Refining a Minibinder Against a Leucine-Rich Repeat Protein

A tyrosine stands out among the many charged side chains on one face of the target, a leucine-rich repeat (LRR)-containing protein from Bacteroidota. A helical minibinder of 71 residues was modelled against that face. All structures and binding effects here were computed rather than measured, and they may be mistaken.

Target: MKNIQKNITIINKSVDIQTEYLNLTFFGKIEKNEIQKIRQLEKLKHLNLSSSDLIDEQLEIIGKIENIQVLDLDLTEITNQGISFLKYLQNLKELRLKDNPQLSDNCIEHLITIKSLKFIHIENTAITIDGLKKLLCKSNLESIIIDAKFNNQLNKLIQISEQYPEIEIILKETGLILNGKIS

Starting binder: MKRKERLRELAEMLVDIAENSDDPDEEIADFVYRFADDYGISPKDVIELYMELITDEEVLEILEEILEEVE

In silico complex, binder last:
Amino acid sequence: MKNIQKNITIINKSVDIQTEYLNLTFFGKIEKNEIQKIRQLEKLKHLNLSSSDLIDEQLEIIGKIENIQVLDLDLTEITNQGISFLKYLQNLKELRLKDNPQLSDNCIEHLITIKSLKFIHIENTAITIDGLKKLLCKSNLESIIIDAKFNNQLNKLIQISEQYPEIEIILKETGLILNGKIS
Amino acid sequence: MKRKERLRELAEMLVDIAENSDDPDEEIADFVYRFADDYGISPKDVIELYMELITDEEVLEILEEILEEVE
């Protein structure tokens, strides 16, 4: 498919500059200029930075890559404040935040600024049922995956589902809740 | 993006991965297992769903190899 090739090295990985997908899993300190190289991938749509020592400063750089449609931040070192850097990703449709227990309801005010967001994964975070309700109320989400811990509040969750009847709530270890019905 | 729409968009990405990735077998397998985990369904079911949507021969060959491993 590519006509002119050119590979660049990002964090010791040879990457085709025309790629639409990049997966970079890393631990340890990564130089800021290595993260900056991701901006050279002009066709990048899907960026996976999960299971990495990614911090807010690096996420600020990622937040300037406007073509990103899918961003995987599972198991990283980002904080509630770091989510604010994603507000400019106007094409972002899917965000994964699984296994970030340091993320709490304090990130909700930032998540709701991402108007393009249709899908989010928040399993194993410190977000509460109150945060979940606020997120569903003020966003354009179509689907959300939440932690099995919410089974302890199933009645409240069913009520929330009835209030937002077009939103799929995938409750781990239970199933899909849609318009108050579990399947 | 609901499950069916997510599946269609991810299927398009698998074609790009097959064309451009240094390790397409591993990355496509990662997509299969992650989607399976997201929805609590078997990797076999996910592979079969992708095979209904994908016509690209290279991606189909990789999916068939993964299917043999998960059975």

That tyrosine is target Y21. Residues belong to the binder unless labelled as the target's. Each mutant was made from the incumbent, the best design so far, and compared with it.

1. The mutant R6→S/D16→Q/I17→V altered helix 1. R6 had formed a salt bridge with target E94, D16 had hydrogen-bonded to the backbone of target E20, and I17 had rested on target Y21. In the model, these swaps rendered the binder less sticky. Q16 and V17 preserved their contacts, but S6 lost the salt bridge and M1 slipped off the target. The missing charge pair was a plausible cause.

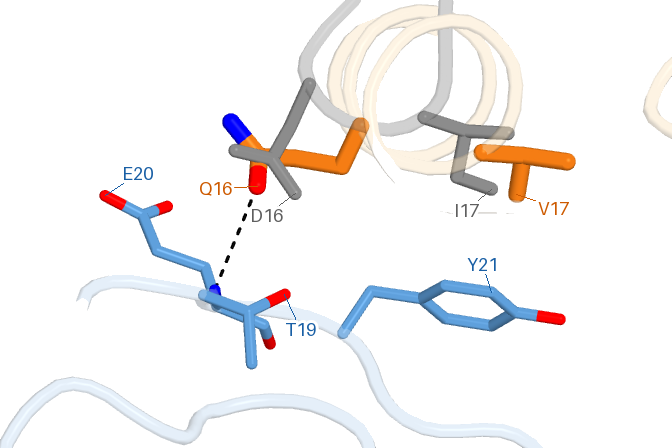
D16→Q and I17→V near target T19, E20 and Y21, with old side chains in gray, new ones in orange and target residues in blue. In every panel, a dashed line is a polar contact in that particular model; the text follows the consensus of the predictions, so the two can differ.

2. In D16→N/N20→F/R34→K, the outgoing D16 had sat close to the like charge of target E20, and N20 had only grazed target D16 and T19. R34, in helix 2, had paired with target D72. The bottom line was improved predicted binding, and this mutant became the incumbent. N16 hydrogen-bonded to the backbone of target Q18 as well as E20, F20 lay against target D16, Q18 and T19, and K34 kept the salt bridge. Less repulsion and broader packing may both have helped.

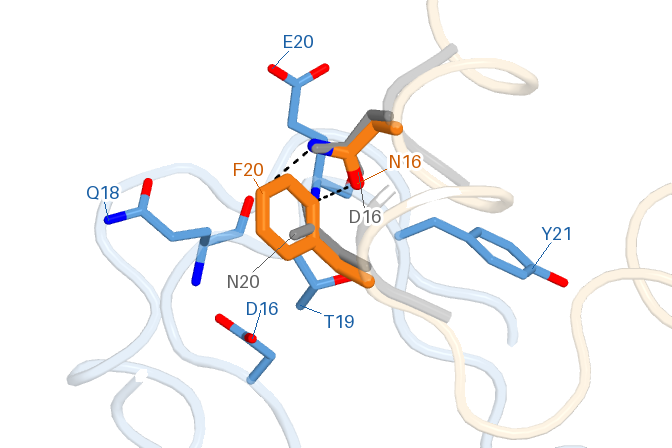
D16→N and N20→F beside target D16 and Q18 through Y21.

3. Next came I17→K/F31→Y/D38→E. I17 and F31 had both leaned on target Y21, while D38, in helix 2, had bridged to target R96 and hydrogen-bonded to target H121. Once these swaps were in the sequence, predicted affinity was far lower. No reliable bound structure emerged, so the contacts offered no explanation. A charge in the nonpolar patch or an overlong acid at position 38 could have been responsible.

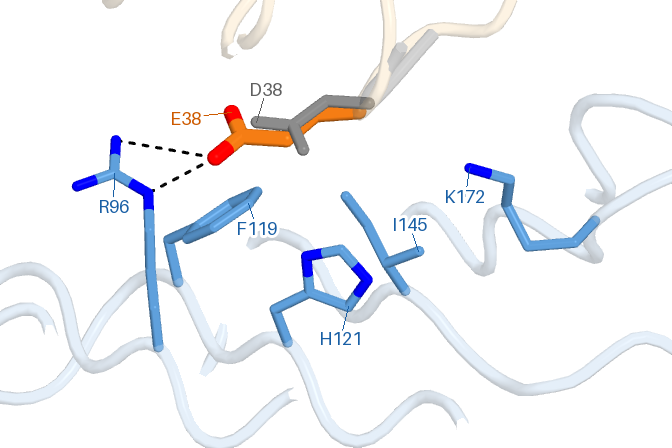
Position 38 for D38→E, with target R96, F119, H121, I145 and K172.

4. M13→I/F31→L replaced a residue in each of the first two helices. Both had touched target Y21 and H46, and M13 had also reached target E20. The mutant's modelled grip was tighter than before, making it the new incumbent. I13 and L31 both settled against target Y21 and left H46. Compact, branched side chains may have fitted the ring better, though neither swap was tested alone.

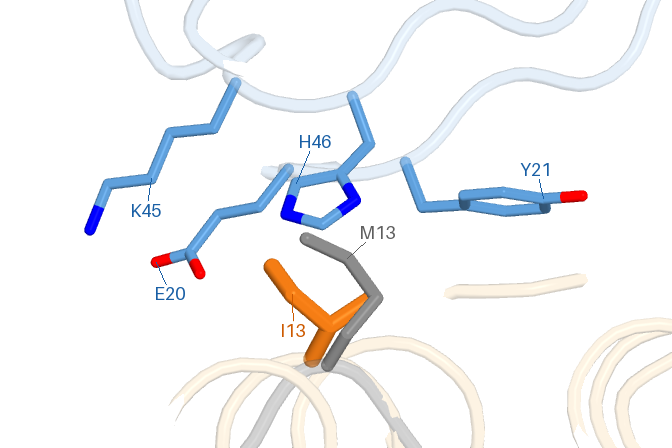
M13→I among target E20, Y21, K45 and H46.

5. N16→L/L31→W removed the asparagine bonded to the backbone of target Q18 and E20, along with a leucine resting on target Y21. Under these swaps, predicted binding was worse. L16 still touched target E20 but, lacking polar side-chain atoms, made no hydrogen bond. W31 only brushed target Y21 and V70, and E27 lost its salt bridge to target K13. The tryptophan was perhaps too bulky to sit snugly.

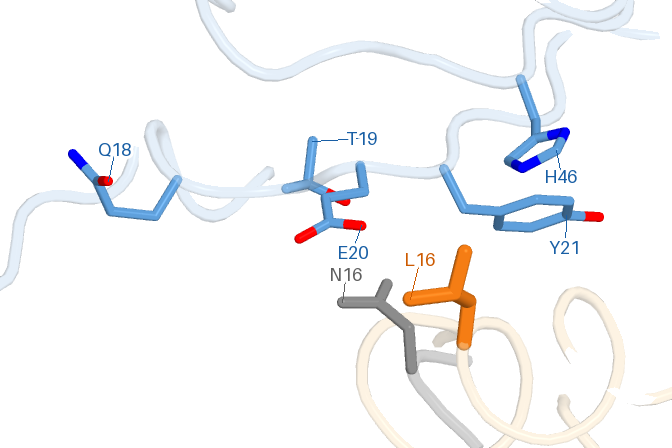
N16→L with target Q18 through Y21 and H46.

6. N16→S/D22→S changed the same hydrogen-bonding asparagine and a loop aspartate that had skimmed target S14. With these swaps made, expected binding was comparable, and the incumbent stayed. S16 held the backbone of target E20 but not Q18, while S22 remained at the fringe. A small polar residue able to bond to target E20 appeared sufficient.

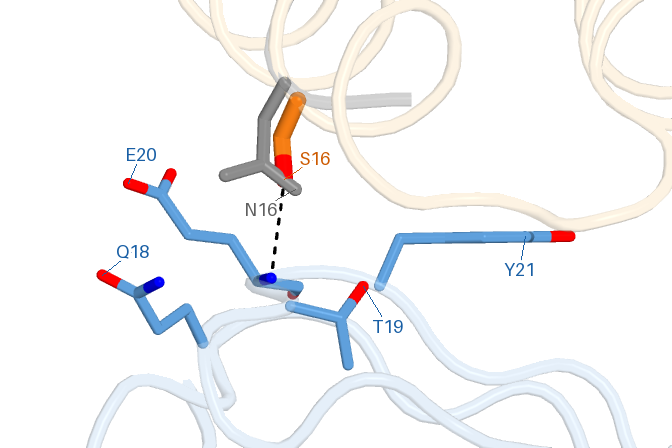
N16→S beside target Q18, T19, E20 and Y21.

7. Before F20→Y/E27→D, F20 had lain on target D16 and Q18, and E27, in helix 2, had paired with target K13 while touching target Y21. The swaps left the modelled binder about as sticky as the incumbent, which was retained. Y20 packed similarly, adding target T19. The shorter D27 gave up the lysine and hydrogen-bonded to target N23, but D22 took over the salt bridge, possibly compensating.

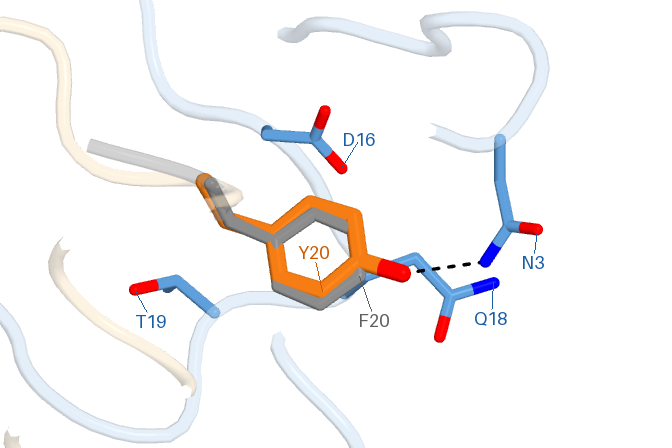
F20→Y with target N3, D16, Q18 and T19.

8. R6→Y/I17→F/E27→K replaced the binder's partners for target E94, Y21 and K13, respectively. The predicted bottom line was much poorer binding. The complex could not be modelled with confidence, leaving no contacts to inspect. On chemical grounds, the swaps removed the charges needed for salt bridges and may have crowded the target tyrosine.

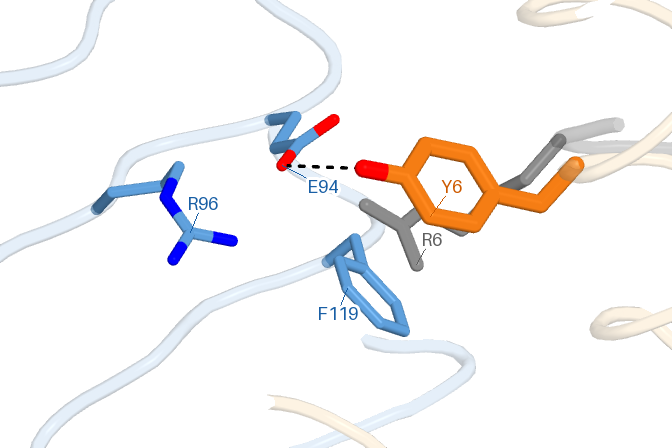
Position 6 for R6→Y, with target E94, R96 and F119.

9. K2→R/K34→R exchanged lysines for arginines. K2, in the N-terminal loop, had contacted target E142, E166 and E168, and K34 had paired with target D72. With the arginines in place, computed affinity was essentially unchanged, so the lysines stayed. R2 added a salt bridge to target E168, and R34 reproduced the lysine's contacts. Either base seemed to serve, suggesting that the gain in mutant 2 had come mainly from positions 16 or 20.

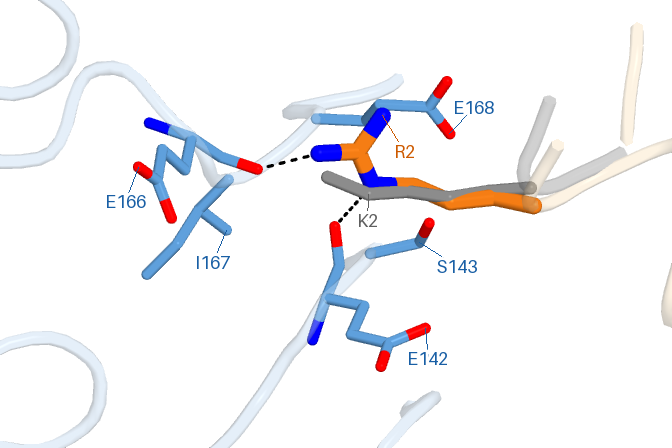
K2→R near target E142, S143 and E166 through E168.

10. E5→L/E27→K/K34→E neutralized one charge and reversed two. E5 had sat near the like-charged target E142, while E27 and K34 had bridged to target K13 and D72. This mutant's predicted grip was looser than before. L5 made no lasting contact, and K27 lost the salt bridge. E34 paired with target R96 but faced the acidic target D72 and E94, and D37 let go of target K98. The new pairing apparently could not offset the mismatched charges.

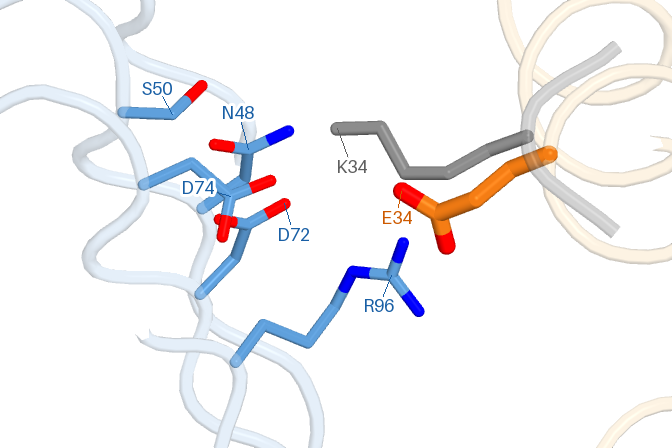
K34→E among target N48, S50, D72, D74 and R96.

11. K4→E/L14→F/Y50→F changed two residues in helix 1 and one in helix 3, none of which had consistently touched the target. Under these swaps, modelled binding was better, and the mutant took over as incumbent. The new residues also stayed off the target, but M1 regained contacts with target K93, K118 and E142. An indirect effect on the fold or the N-terminus was possible, although the swapped residues' contacts did not explain the gain.

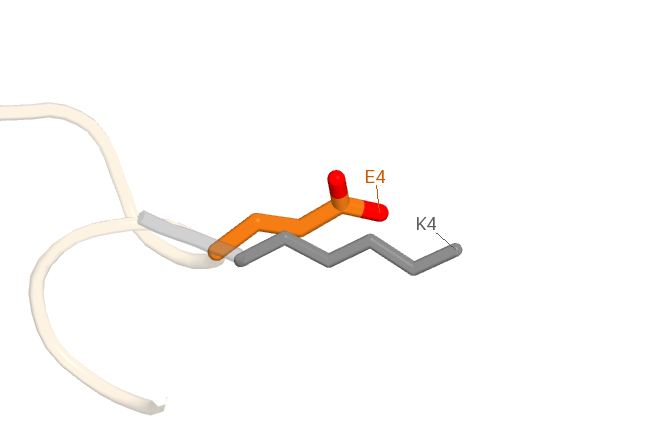
K4→E, with no target residue near enough to be drawn.

12. E12→A/F20→Y/D45→S combined two positions lacking stable target contacts, in helices 1 and 3, with the ring lying on target D16 and Q18. Binding was predicted to be comparable, and the swaps were not kept. A12 and S45 stayed clear of the target, and Y20 packed as F20 had. As in mutant 7, the extra hydroxyl seemed to matter little.

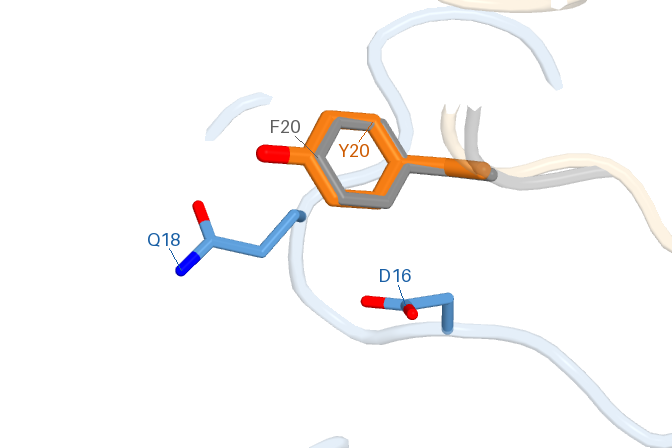
F20→Y against target D16 and Q18.

13. E9→Q/E27→T/L31→K replaced the acids paired with target K93 and K13, plus the leucine on target Y21. The swaps made the binder less sticky in the prediction. Q9, in helix 1, rested on target H46, and T27 and K31 touched target Y21, but both salt bridges disappeared. Neutral side chains probably served the target's lysines poorly, and K31 brought a charge into the nonpolar patch.

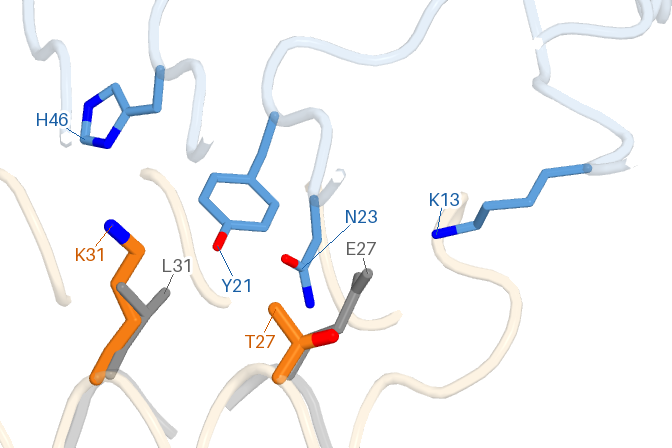
E27→T and L31→K with target K13, Y21, N23 and H46.

14. In M1→E/E27→K/D38→E, the outgoing M1 had nestled against target K93 and K118, E27 had paired with target K13, and D38 had engaged target R96, H121 and I145. The computed bottom line was far poorer binding. Neither E1 nor K27 held a steady contact. E38 kept the salt bridge to target R96 but lost H121 and I145, hinting that side-chain length mattered there as well as charge.

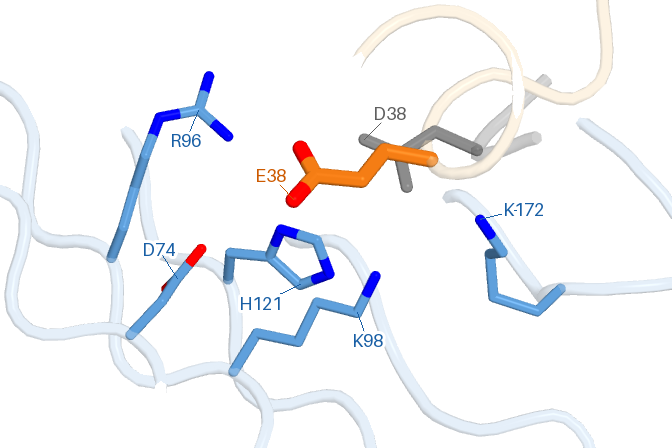
D38→E with target D74, R96, K98, H121 and K172, the old binder laid onto the new pose.

15. K2→E/E5→Y/D38→N changed the lysine lying on target E142 and E168, the glutamate near target E142, and the aspartate paired with target R96. Once the swaps were in, expected affinity was much lower. Y5 hydrogen-bonded to target K93, but E2 faced the like charge of target E142, and M1 lost its hold. N38 hydrogen-bonded to target R96 and H121 without a salt bridge. Lost charge complementarity at either position 2 or 38 could have contributed.

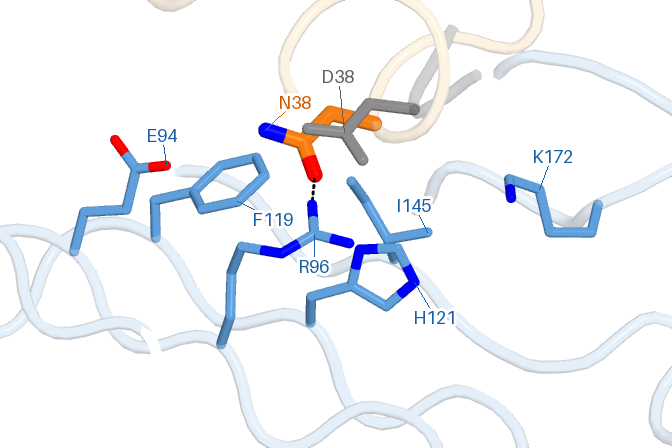
D38→N among target E94, R96, F119, H121, I145 and K172.

16. R6→Y/Y39→V removed the arginine that had engaged target E94 and F119, and the helix 2 tyrosine resting on target I170. Under this pair, predicted binding was worse. Y6 offered target E94 a hydrogen bond in place of a salt bridge, and V39 no longer reached the target. M1 lost contacts, and D38 sat near the acidic target E94 and E123. Both replacements probably gave up useful interactions.

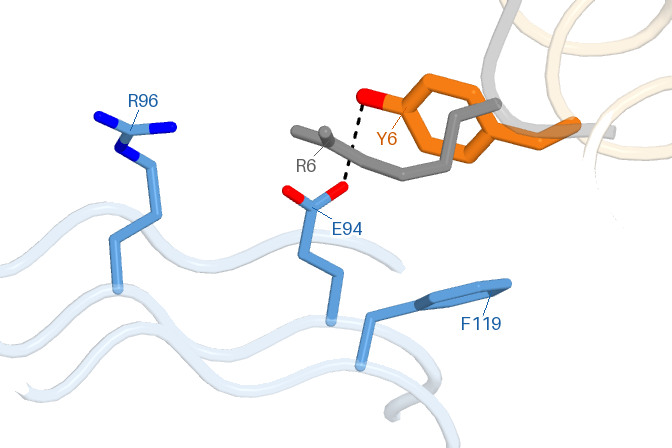
R6→Y beside target E94, R96 and F119.

The best design was mutant 11, predicted to bind far better than the start and with a confidently modelled interface. It carried K4→E/M13→I/L14→F/D16→N/N20→F/F31→L/R34→K/Y50→F.

Final binder: MKREERLRELAEIFVNIAEFSDDPDEEIADLVYKFADDYGISPKDVIELFMELITDEEVLEILEEILEEVE

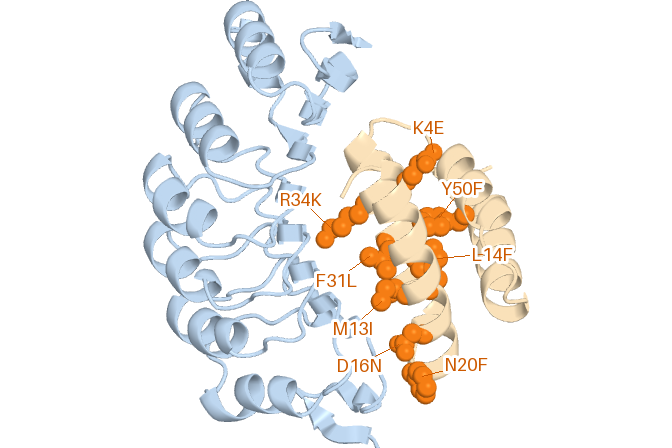
The final complex, with the target in pale blue, the binder in pale orange and side chains that differ from the start as orange spheres.

Because the swaps came in groups, the lessons for individual positions are inferences. Around target Y21, the predictions favored branched nonpolar residues: I13, I17 and L31. Mutants with lysine or a newly introduced aromatic at 17 or 31 fared worse. Along the target's Q18–E20 loop, they favored a small, neutral hydrogen-bonding residue at 16 and phenylalanine or tyrosine at 20. M1 and Y39 supplied packing at the far end of the site.

Elsewhere, the predictions favored matched charges: a base at 2 near target E142 and E168, R6 for target E94, and lysine or arginine at 34 for target D72. Acids suited position 9 for target K93 and position 27 near target K13, while D37, never swapped, paired with target K98 and K172. Aspartate was preferred at 38, facing target R96 and H121, since every mutant that lengthened or neutralized it was predicted to bind far worse. The changes to avoid were reversing or removing these charges and crowding the target's tyrosine.